Side-chain substitutions in an antibody Fv against a DUF2007 protein

The target was a DUF2007 domain-containing protein from Bacteroidota: MAADELIHIYSGSFLNAQFVANVLDENNIKCMVKDDYQNSIIAGWVSPGSENSVRVFVAKKDVEAAKEVIKNARD

The starting binder was an antibody Fv, numbered sequentially along each chain: VH: QVQLQESGPGLVKPSETLSLTCTVSGFSISNSFLSWIRQPPGKGLEWIGYIDGGGYPEFHSPLKSRVTISVDTSKNQFSLKLSSVTAADTAVYYCAKDDESLRFEFFLTIWLAYWGQGTLVTVSS VL: DIQMTQSPSSLSASVGDRVTITCRASENILDDLAWYQQKQGKAPKLLLYAADKRLDGVPSRFSGSGSGTDYTLTISSLQPEDFATYFCQHAFYPPYTFGQGTKLEIK

The two are predicted to dock like this:
Amino acid sequence: MAADELIHIYSGSFLNAQFVANVLDENNIKCMVKDDYQNSIIAGWVSPGSENSVRVFVAKKDVEAAKEVIKNARD
Amino acid sequence: QVQLQESGPGLVKPSETLSLTCTVSGFSISNSFLSWIRQPPGKGLEWIGYIDGGGYPEFHSPLKSRVTISVDTSKNQFSLKLSSVTAADTAVYYCAKDDESLRFEFFLTIWLAYWGQGTLVTVSS
Amino acid sequence: DIQMTQSPSSLSASVGDRVTITCRASENILDDLAWYQQKQGKAPKLLLYAADKRLDGVPSRFSGSGSGTDYTLTISSLQPEDFATYFCQHAFYPPYTFGQGTKLEIK
């Protein structure tokens, strides 16, 4: 199978990103979650929280399904 | 109020690197999705790429190998570099910002509500 | 990558006419579509987002419709200030490509 390109579909808070990841998991859609908070604490300080500090990625083939299930869960 | 202004040389020689800066105000770069768009004279719009506040870029596939987009938060600037230019790269270059208030809470969608005035770059010997 | 095809590429019309411009995506974009107006010598101006939502200040004669791959911009009664070039753009996944544009000219 050709390598799946990861597509950035969501940026937000830790809690909202966790909700998005849970919705995807419930619908059997694999995702990758990247949280930039860990990089901030390595230097012995905590950066101010960002509304967009957590990013969620899915495989390109899953973008349509992922967006559809997240939109439906919002409704 | 959100403002964006492109700057850079208006004339670039073939095979050299086109370098543009977008100076911004009225918003935080770290929370923004910032795009470069170009328009050859008399032609349509071409999305070049974007960068998010965390420095994560995405590019138009045909240009990907020649394009660098970067941010400098200390100067409120983000930049475009396009290497190995030809006459086909002659265009008006725009920087633009999404309006995050228009996004659905759980989706990354980029609605380019704020644009600079554009700057013409001519590639000529 | 998703290709956006606009139709027609140019159109002549009179003040008061109803005009429609179509935009077709090469795959389902789930209403992640914007429409822009560009007057000569100016930057594009966002009119509609999410297929059918008007930005504040955009006149109600501009409306959007469609779903899936097929989308339409309608101007219900053309005004003198509406003569411009119109572009669609998808926001589904990068690259966020534009349609080739539709030039709307006075007849």

The site spanned two surfaces of the target. Its strands presented I7 through S11, R55 and F57. Its helices presented N16, F19 and V20, along with a highly charged stretch including V63, E64, K67, E68, I70, K71 and R74. Heavy-chain CDR-H1 and CDR-H2 faced the strands, the light chain faced the charged stretch, and CDR-H3 reached both surfaces. All structures and binding changes described here were computed, and none was measured.

Light-chain F92E, in CDR-L3, was predicted to weaken binding greatly. The phenylalanine had rested against target V63, E64 and K67. Glutamate kept the backbone hydrogen bond to K67 and added a salt bridge with it, but lost V63 and E64. A charge pair apparently could not replace the ring's packing.

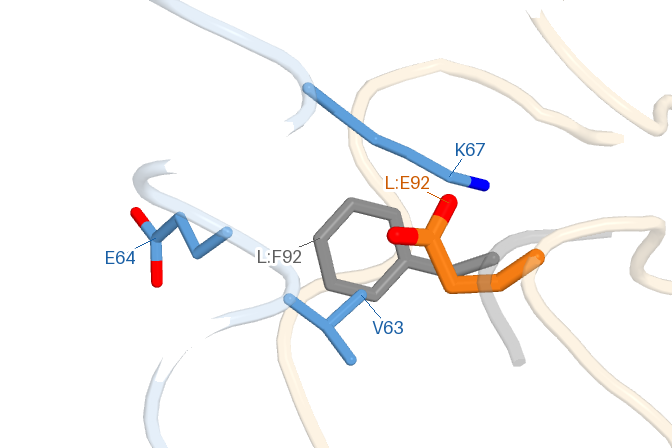
Light-chain F92E, with the old side chain gray, the new one orange, and target V63, E64 and K67 blue. These views use one predicted model apiece and draw its polar contacts as dashes; the description keeps to bonds found in a majority of the models.

Light-chain F92I also sharply reduced predicted binding. Isoleucine still met target V63 and K67 but not E64, and heavy-chain E105 lost its salt bridge to target R74. Hydrophobicity alone seemed insufficient where a broad ring had been.

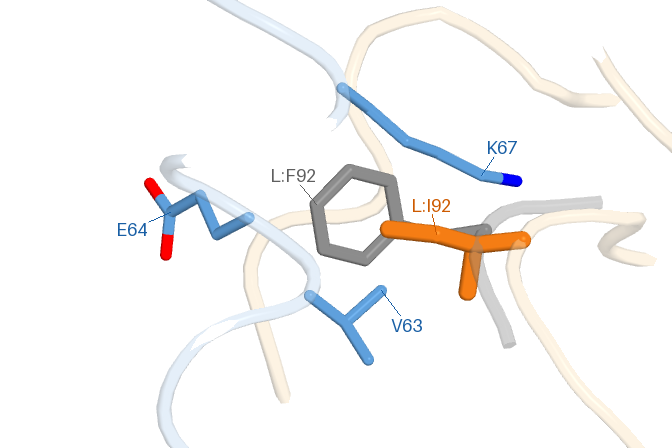
Light-chain F92I beside target V63, E64 and K67.

A mutant combining heavy-chain D52E with light-chain L30S and F92W was expected to reduce affinity. Tryptophan preserved the phenylalanine's contacts, and heavy-chain E52 kept the salt bridge to target R55 while reaching H8 and S11. The small serine in CDR-L1 gave up leucine's packing against target E64 and E68, a plausible but unisolated cause. The starting design remained the running best.

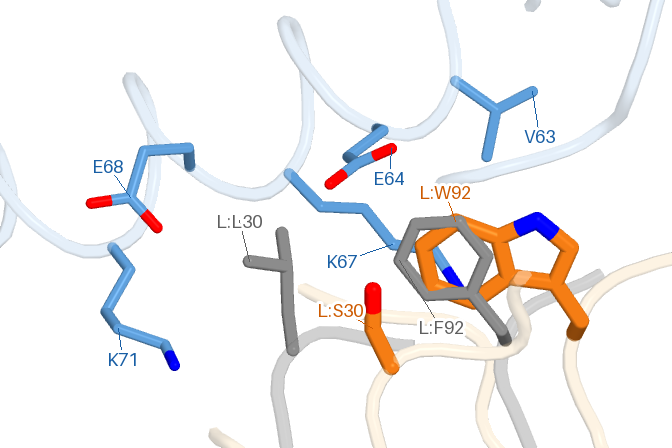
Light-chain F92W and L30S with target V63, E64, K67, E68 and K71.

Light-chain D32E, in CDR-L1, was predicted to strengthen binding, and this mutant became the running best. Aspartate had formed salt bridges with target K67 and K71. Glutamate bridged only K67 but also packed against it, so its extra methylene may have given a better fit along the lysine.

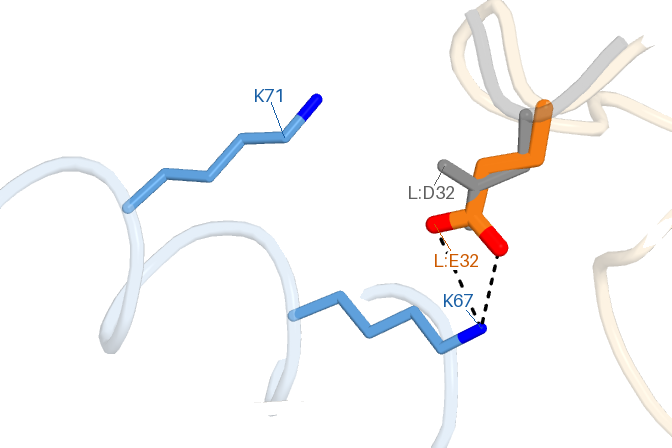
Light-chain D32E with target K67 and K71.

With light-chain A91N, predicted binding was essentially unchanged, and the substitution was not kept. Both side chains at this CDR-L3 position only grazed target K67, which probably left the amide little to contribute.

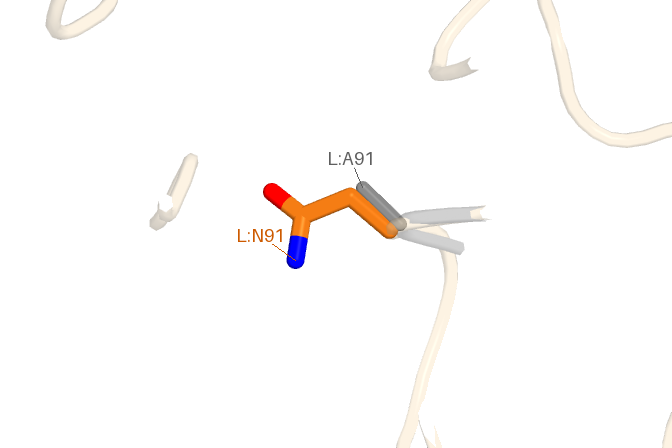
Light-chain A91N, with no target residue near enough to be drawn.

Light-chain L30Y was predicted to be severely damaging. Tyrosine hydrogen-bonded to target E64 but lost leucine's contact with E68, while light-chain N28 lost its own hold on E64. The larger ring may have unsettled its neighbours in the loop.

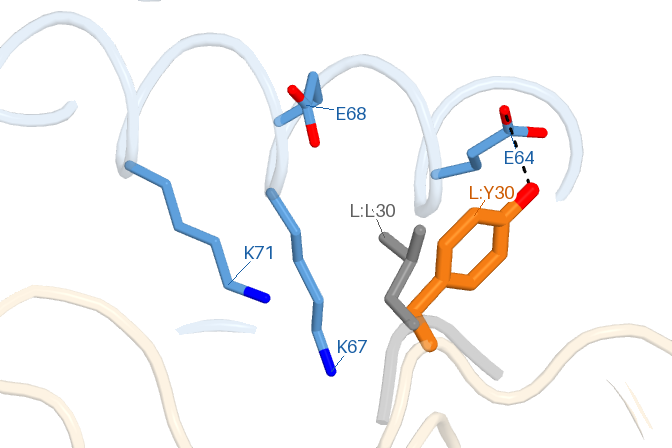
Light-chain L30Y beside target E64, K67, E68 and K71.

Heavy-chain D52E, Y56M and E58G, all in CDR-H2, were together predicted to be tolerated, with no gain. Position 52 traded its salt bridge with target R55 for a hydrogen bond to H8, methionine lost tyrosine's packing on target R55 and F57, and glycine removed a marginal contact. These losses did not readily explain the neutral result. The running best stood.

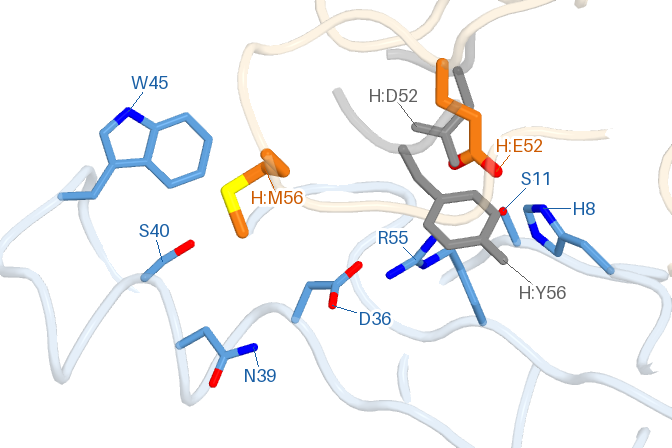
Heavy-chain Y56M and D52E, with the old binder laid onto the new pose, near target residues including H8, D36 and R55.

Heavy-chain F106Y, in CDR-H3, left expected affinity about the same and was not carried forward. Either ring lay against target N16, F19, V20 and R74, suggesting that the patch had room for a hydroxyl but little use for it.

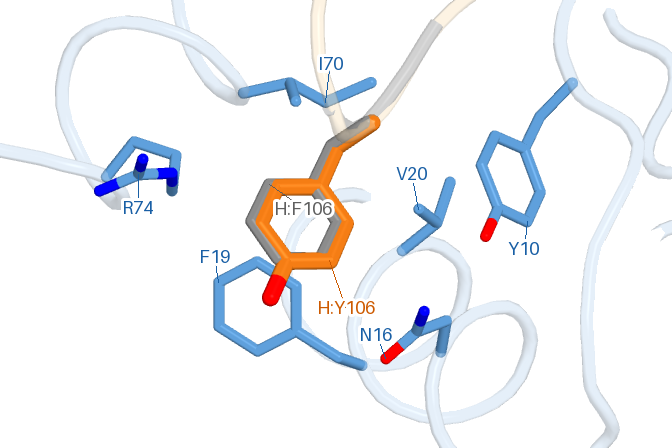
Heavy-chain F106Y with target Y10, N16, F19, V20, I70 and R74.

Predicted binding was reduced by heavy-chain L108Q. This CDR-H3 leucine had packed against target H8, I9 and Y10, with a backbone-to-backbone hydrogen bond to I9. Glutamine retained all but the Y10 contact, and its polar amide probably suited the strand surface less well.

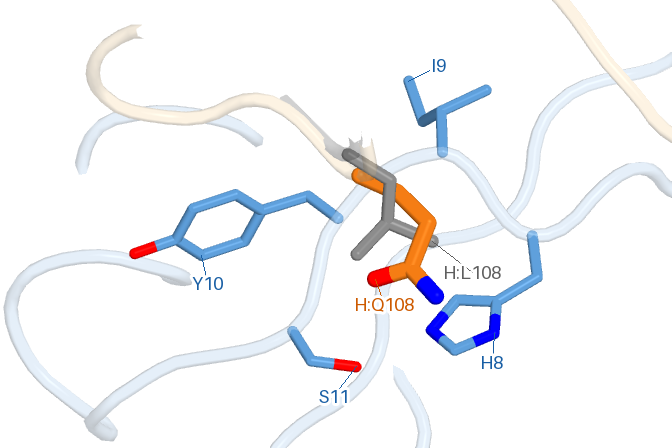
Heavy-chain L108Q beside target H8, I9, Y10 and S11.

Heavy-chain N31T and G55K with light-chain Y93F were predicted to weaken binding. The light-chain phenylalanine kept target K60 and V63 and added I7. In the heavy chain, threonine lost the hydrogen bond to target N52, lysine found no stable partner, and Y50, D52 and Y56 each lost a strand contact. A positive charge near target R55 may have been unfavorable, though it was not tested alone.

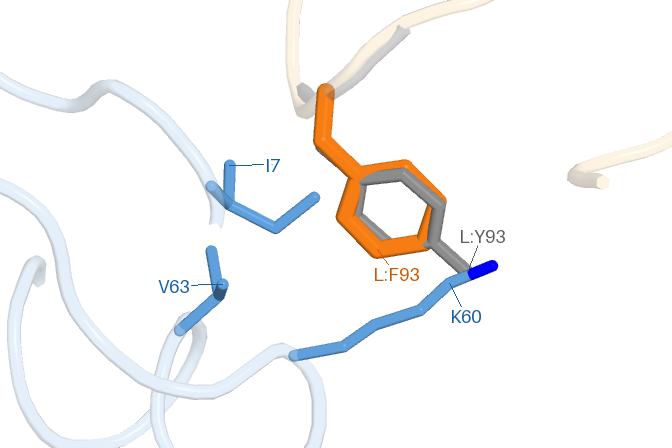
Light-chain Y93F with target I7, K60 and V63.

Light-chain P94V was predicted to be neutral and was not retained. The CDR-L3 proline had only brushed target I7, and valine made no lasting contact, consistent with a peripheral position.

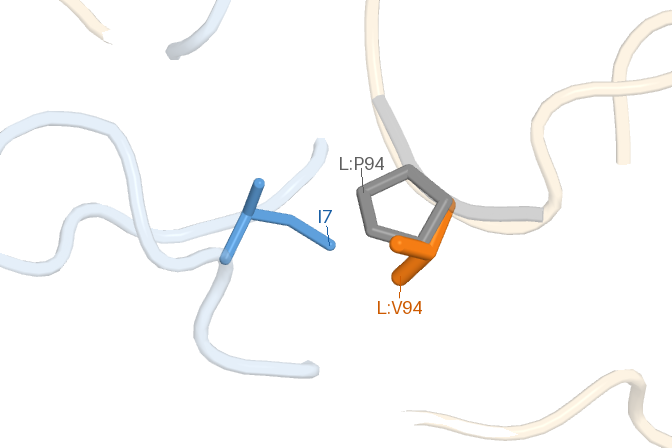
Light-chain P94V near target I7.

Heavy-chain L108H was expected to reduce affinity. Like glutamine, histidine kept the backbone bond to target I9 and the packing on H8 and I9, but lost Y10. The two results suggested a preference for a nonpolar side chain here.

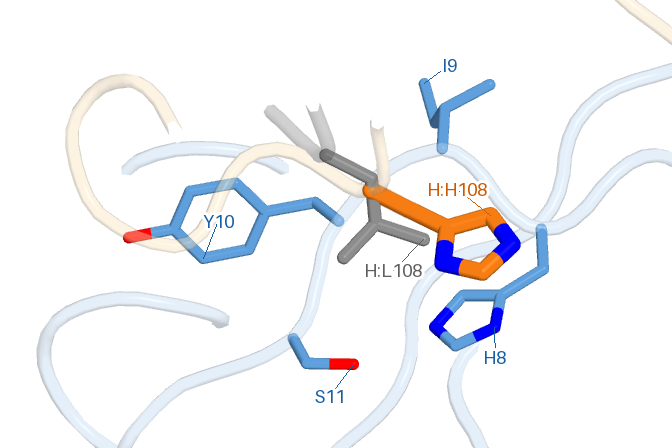
Heavy-chain L108H beside target H8, I9, Y10 and S11.

For heavy-chain D52Y and Y56E with light-chain N28D, predicted binding fell steeply. Heavy-chain Y52 packed on target H8 and R55 but could not keep the salt bridge, and E56 gave up the ring's packing on target R55 and F57. Light-chain D28 put a negative charge beside target E64, where asparagine had made a hydrogen bond. Any of these changes could have contributed.

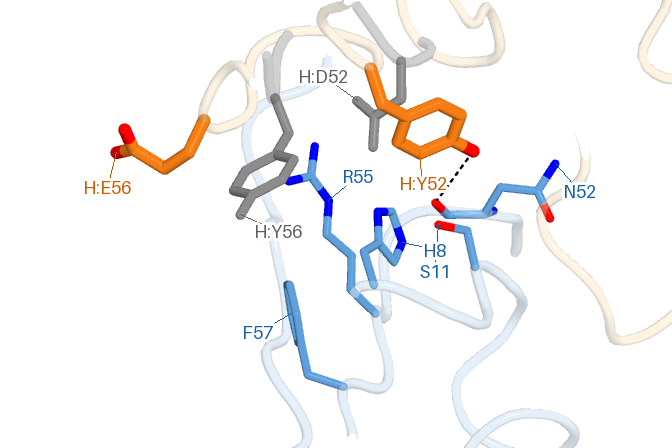
Heavy-chain D52Y and Y56E with target H8, S11, N52, R55 and F57.

Heavy-chain S30L and L108H with light-chain L30N were predicted to be highly damaging. Heavy-chain L30 gained packing on target W45, but the histidine again lacked target Y10, and light-chain N30 lost the packing on target E64 and E68. The decline exceeded that of L108H alone, suggesting an added cost from the other substitutions.

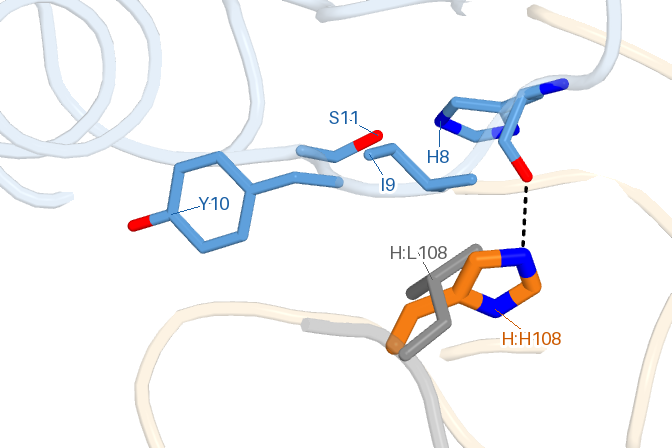
Heavy-chain L108H in the combined mutant, with target H8, I9, Y10 and S11.

Heavy-chain F107L, in CDR-H3, was expected to enhance affinity and joined light-chain D32E in the running best. Leucine met the same target residues as phenylalanine: K67, I70 and K71. Elsewhere, heavy-chain F33 and F106 gained packing on target H8 and Y10 respectively, and light-chain L30 reached target K67. The smaller side chain may have let the surrounding loops settle closer.

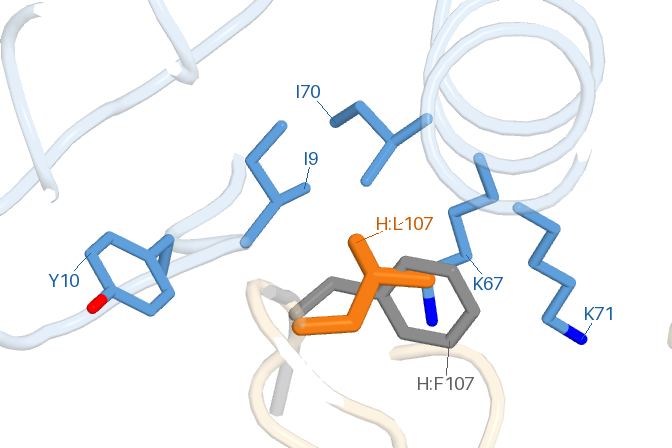
Heavy-chain F107L with target I9, Y10, K67, I70 and K71.

Heavy-chain P57S and F104D with light-chain A91I improved predicted binding, and all three were carried forward. Heavy-chain F104 had packed on target K71 and R74, whereas aspartate formed a salt bridge with R74, and the backbone of neighbouring heavy-chain E105 gained a hydrogen bond to target Y10. Heavy-chain position 57 stayed out of steady contact, and light-chain position 91 still only grazed target K67. The charge pair was the most visible explanation, but no mutant isolated it.

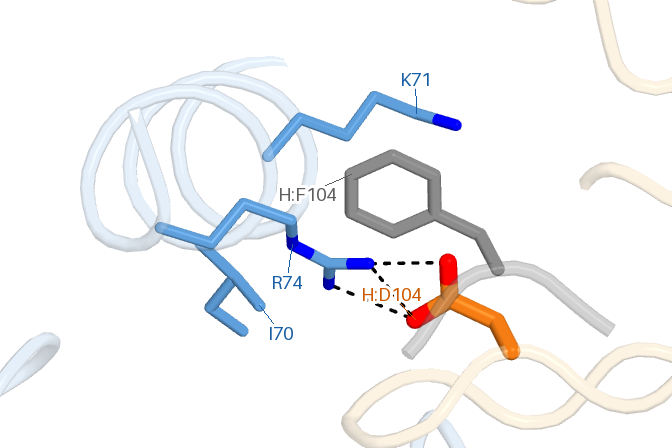
Heavy-chain F104D beside target I70, K71 and R74.

Heavy-chain Y50I and R103T with light-chain L30H were predicted to weaken binding and were not kept. Isoleucine lost tyrosine's hydrogen bond to target H8, and threonine lost a glancing contact with target N52. The leucine had packed across target E64, K67, E68 and K71, whereas histidine packed only on E64, hydrogen-bonding to it as light-chain N28 let go. The cost could have come from either chain.

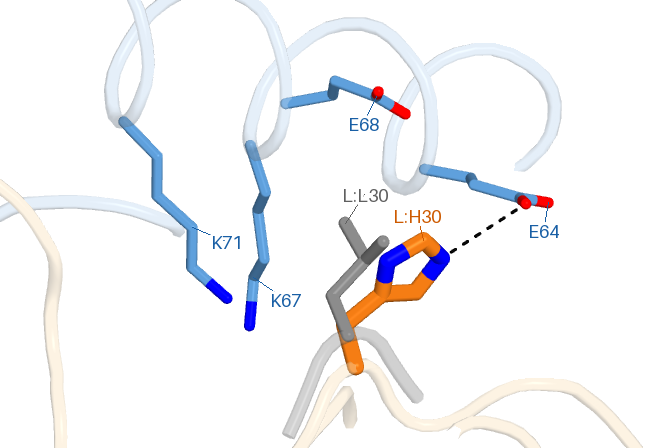
Light-chain L30H with target E64, K67, E68 and K71.

The overall best design carried heavy-chain P57S, F104D and F107L with light-chain D32E and A91I, and was predicted to bind far more strongly than the start, in a confidently modelled interface: VH: QVQLQESGPGLVKPSETLSLTCTVSGFSISNSFLSWIRQPPGKGLEWIGYIDGGGYSEFHSPLKSRVTISVDTSKNQFSLKLSSVTAADTAVYYCAKDDESLRDEFLLTIWLAYWGQGTLVTVSS VL: DIQMTQSPSSLSASVGDRVTITCRASENILDELAWYQQKQGKAPKLLLYAADKRLDGVPSRFSGSGSGTDYTLTISSLQPEDFATYFCQHIFYPPYTFGQGTKLEIK

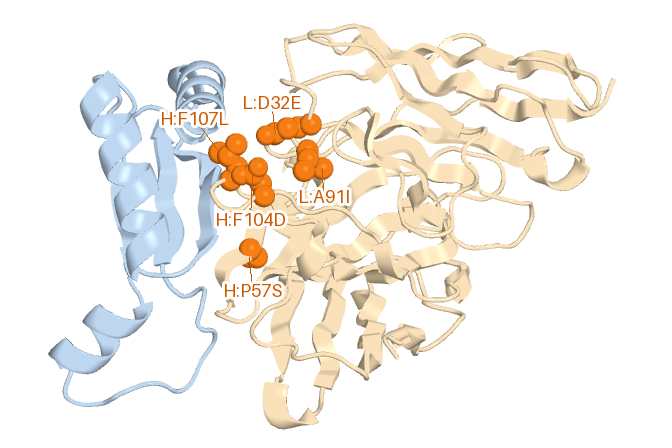
The whole final complex, with the target pale blue, the binder pale orange, and side chains that differ from the start as orange spheres.

Along the target's charged helical stretch, the predictions favored nonpolar packing flanked by acidic partners for its basic residues. The packing came from light-chain F92 and L30 and from heavy-chain position 107, where leucine was preferred to phenylalanine. In the final model, light-chain E32 paired with target K67 and K71, and heavy-chain D104, favored only as part of a combination, paired with target R74. Elsewhere, the models supported phenylalanine or tyrosine at heavy-chain 106 over target F19 and V20, and leucine at heavy-chain 108 against target H8 and I9. Heavy-chain Y50, D52 and Y56 also held the strands, although their loop tolerated some change.

The predictions argued against glutamate or isoleucine at light-chain 92, polar residues at heavy-chain 108, and tyrosine at light-chain 30, where every other replacement also came in a mutant with lower predicted affinity. More tentatively, they favored a neutral hydrogen-bond donor at light-chain 28 over an acid facing target E64.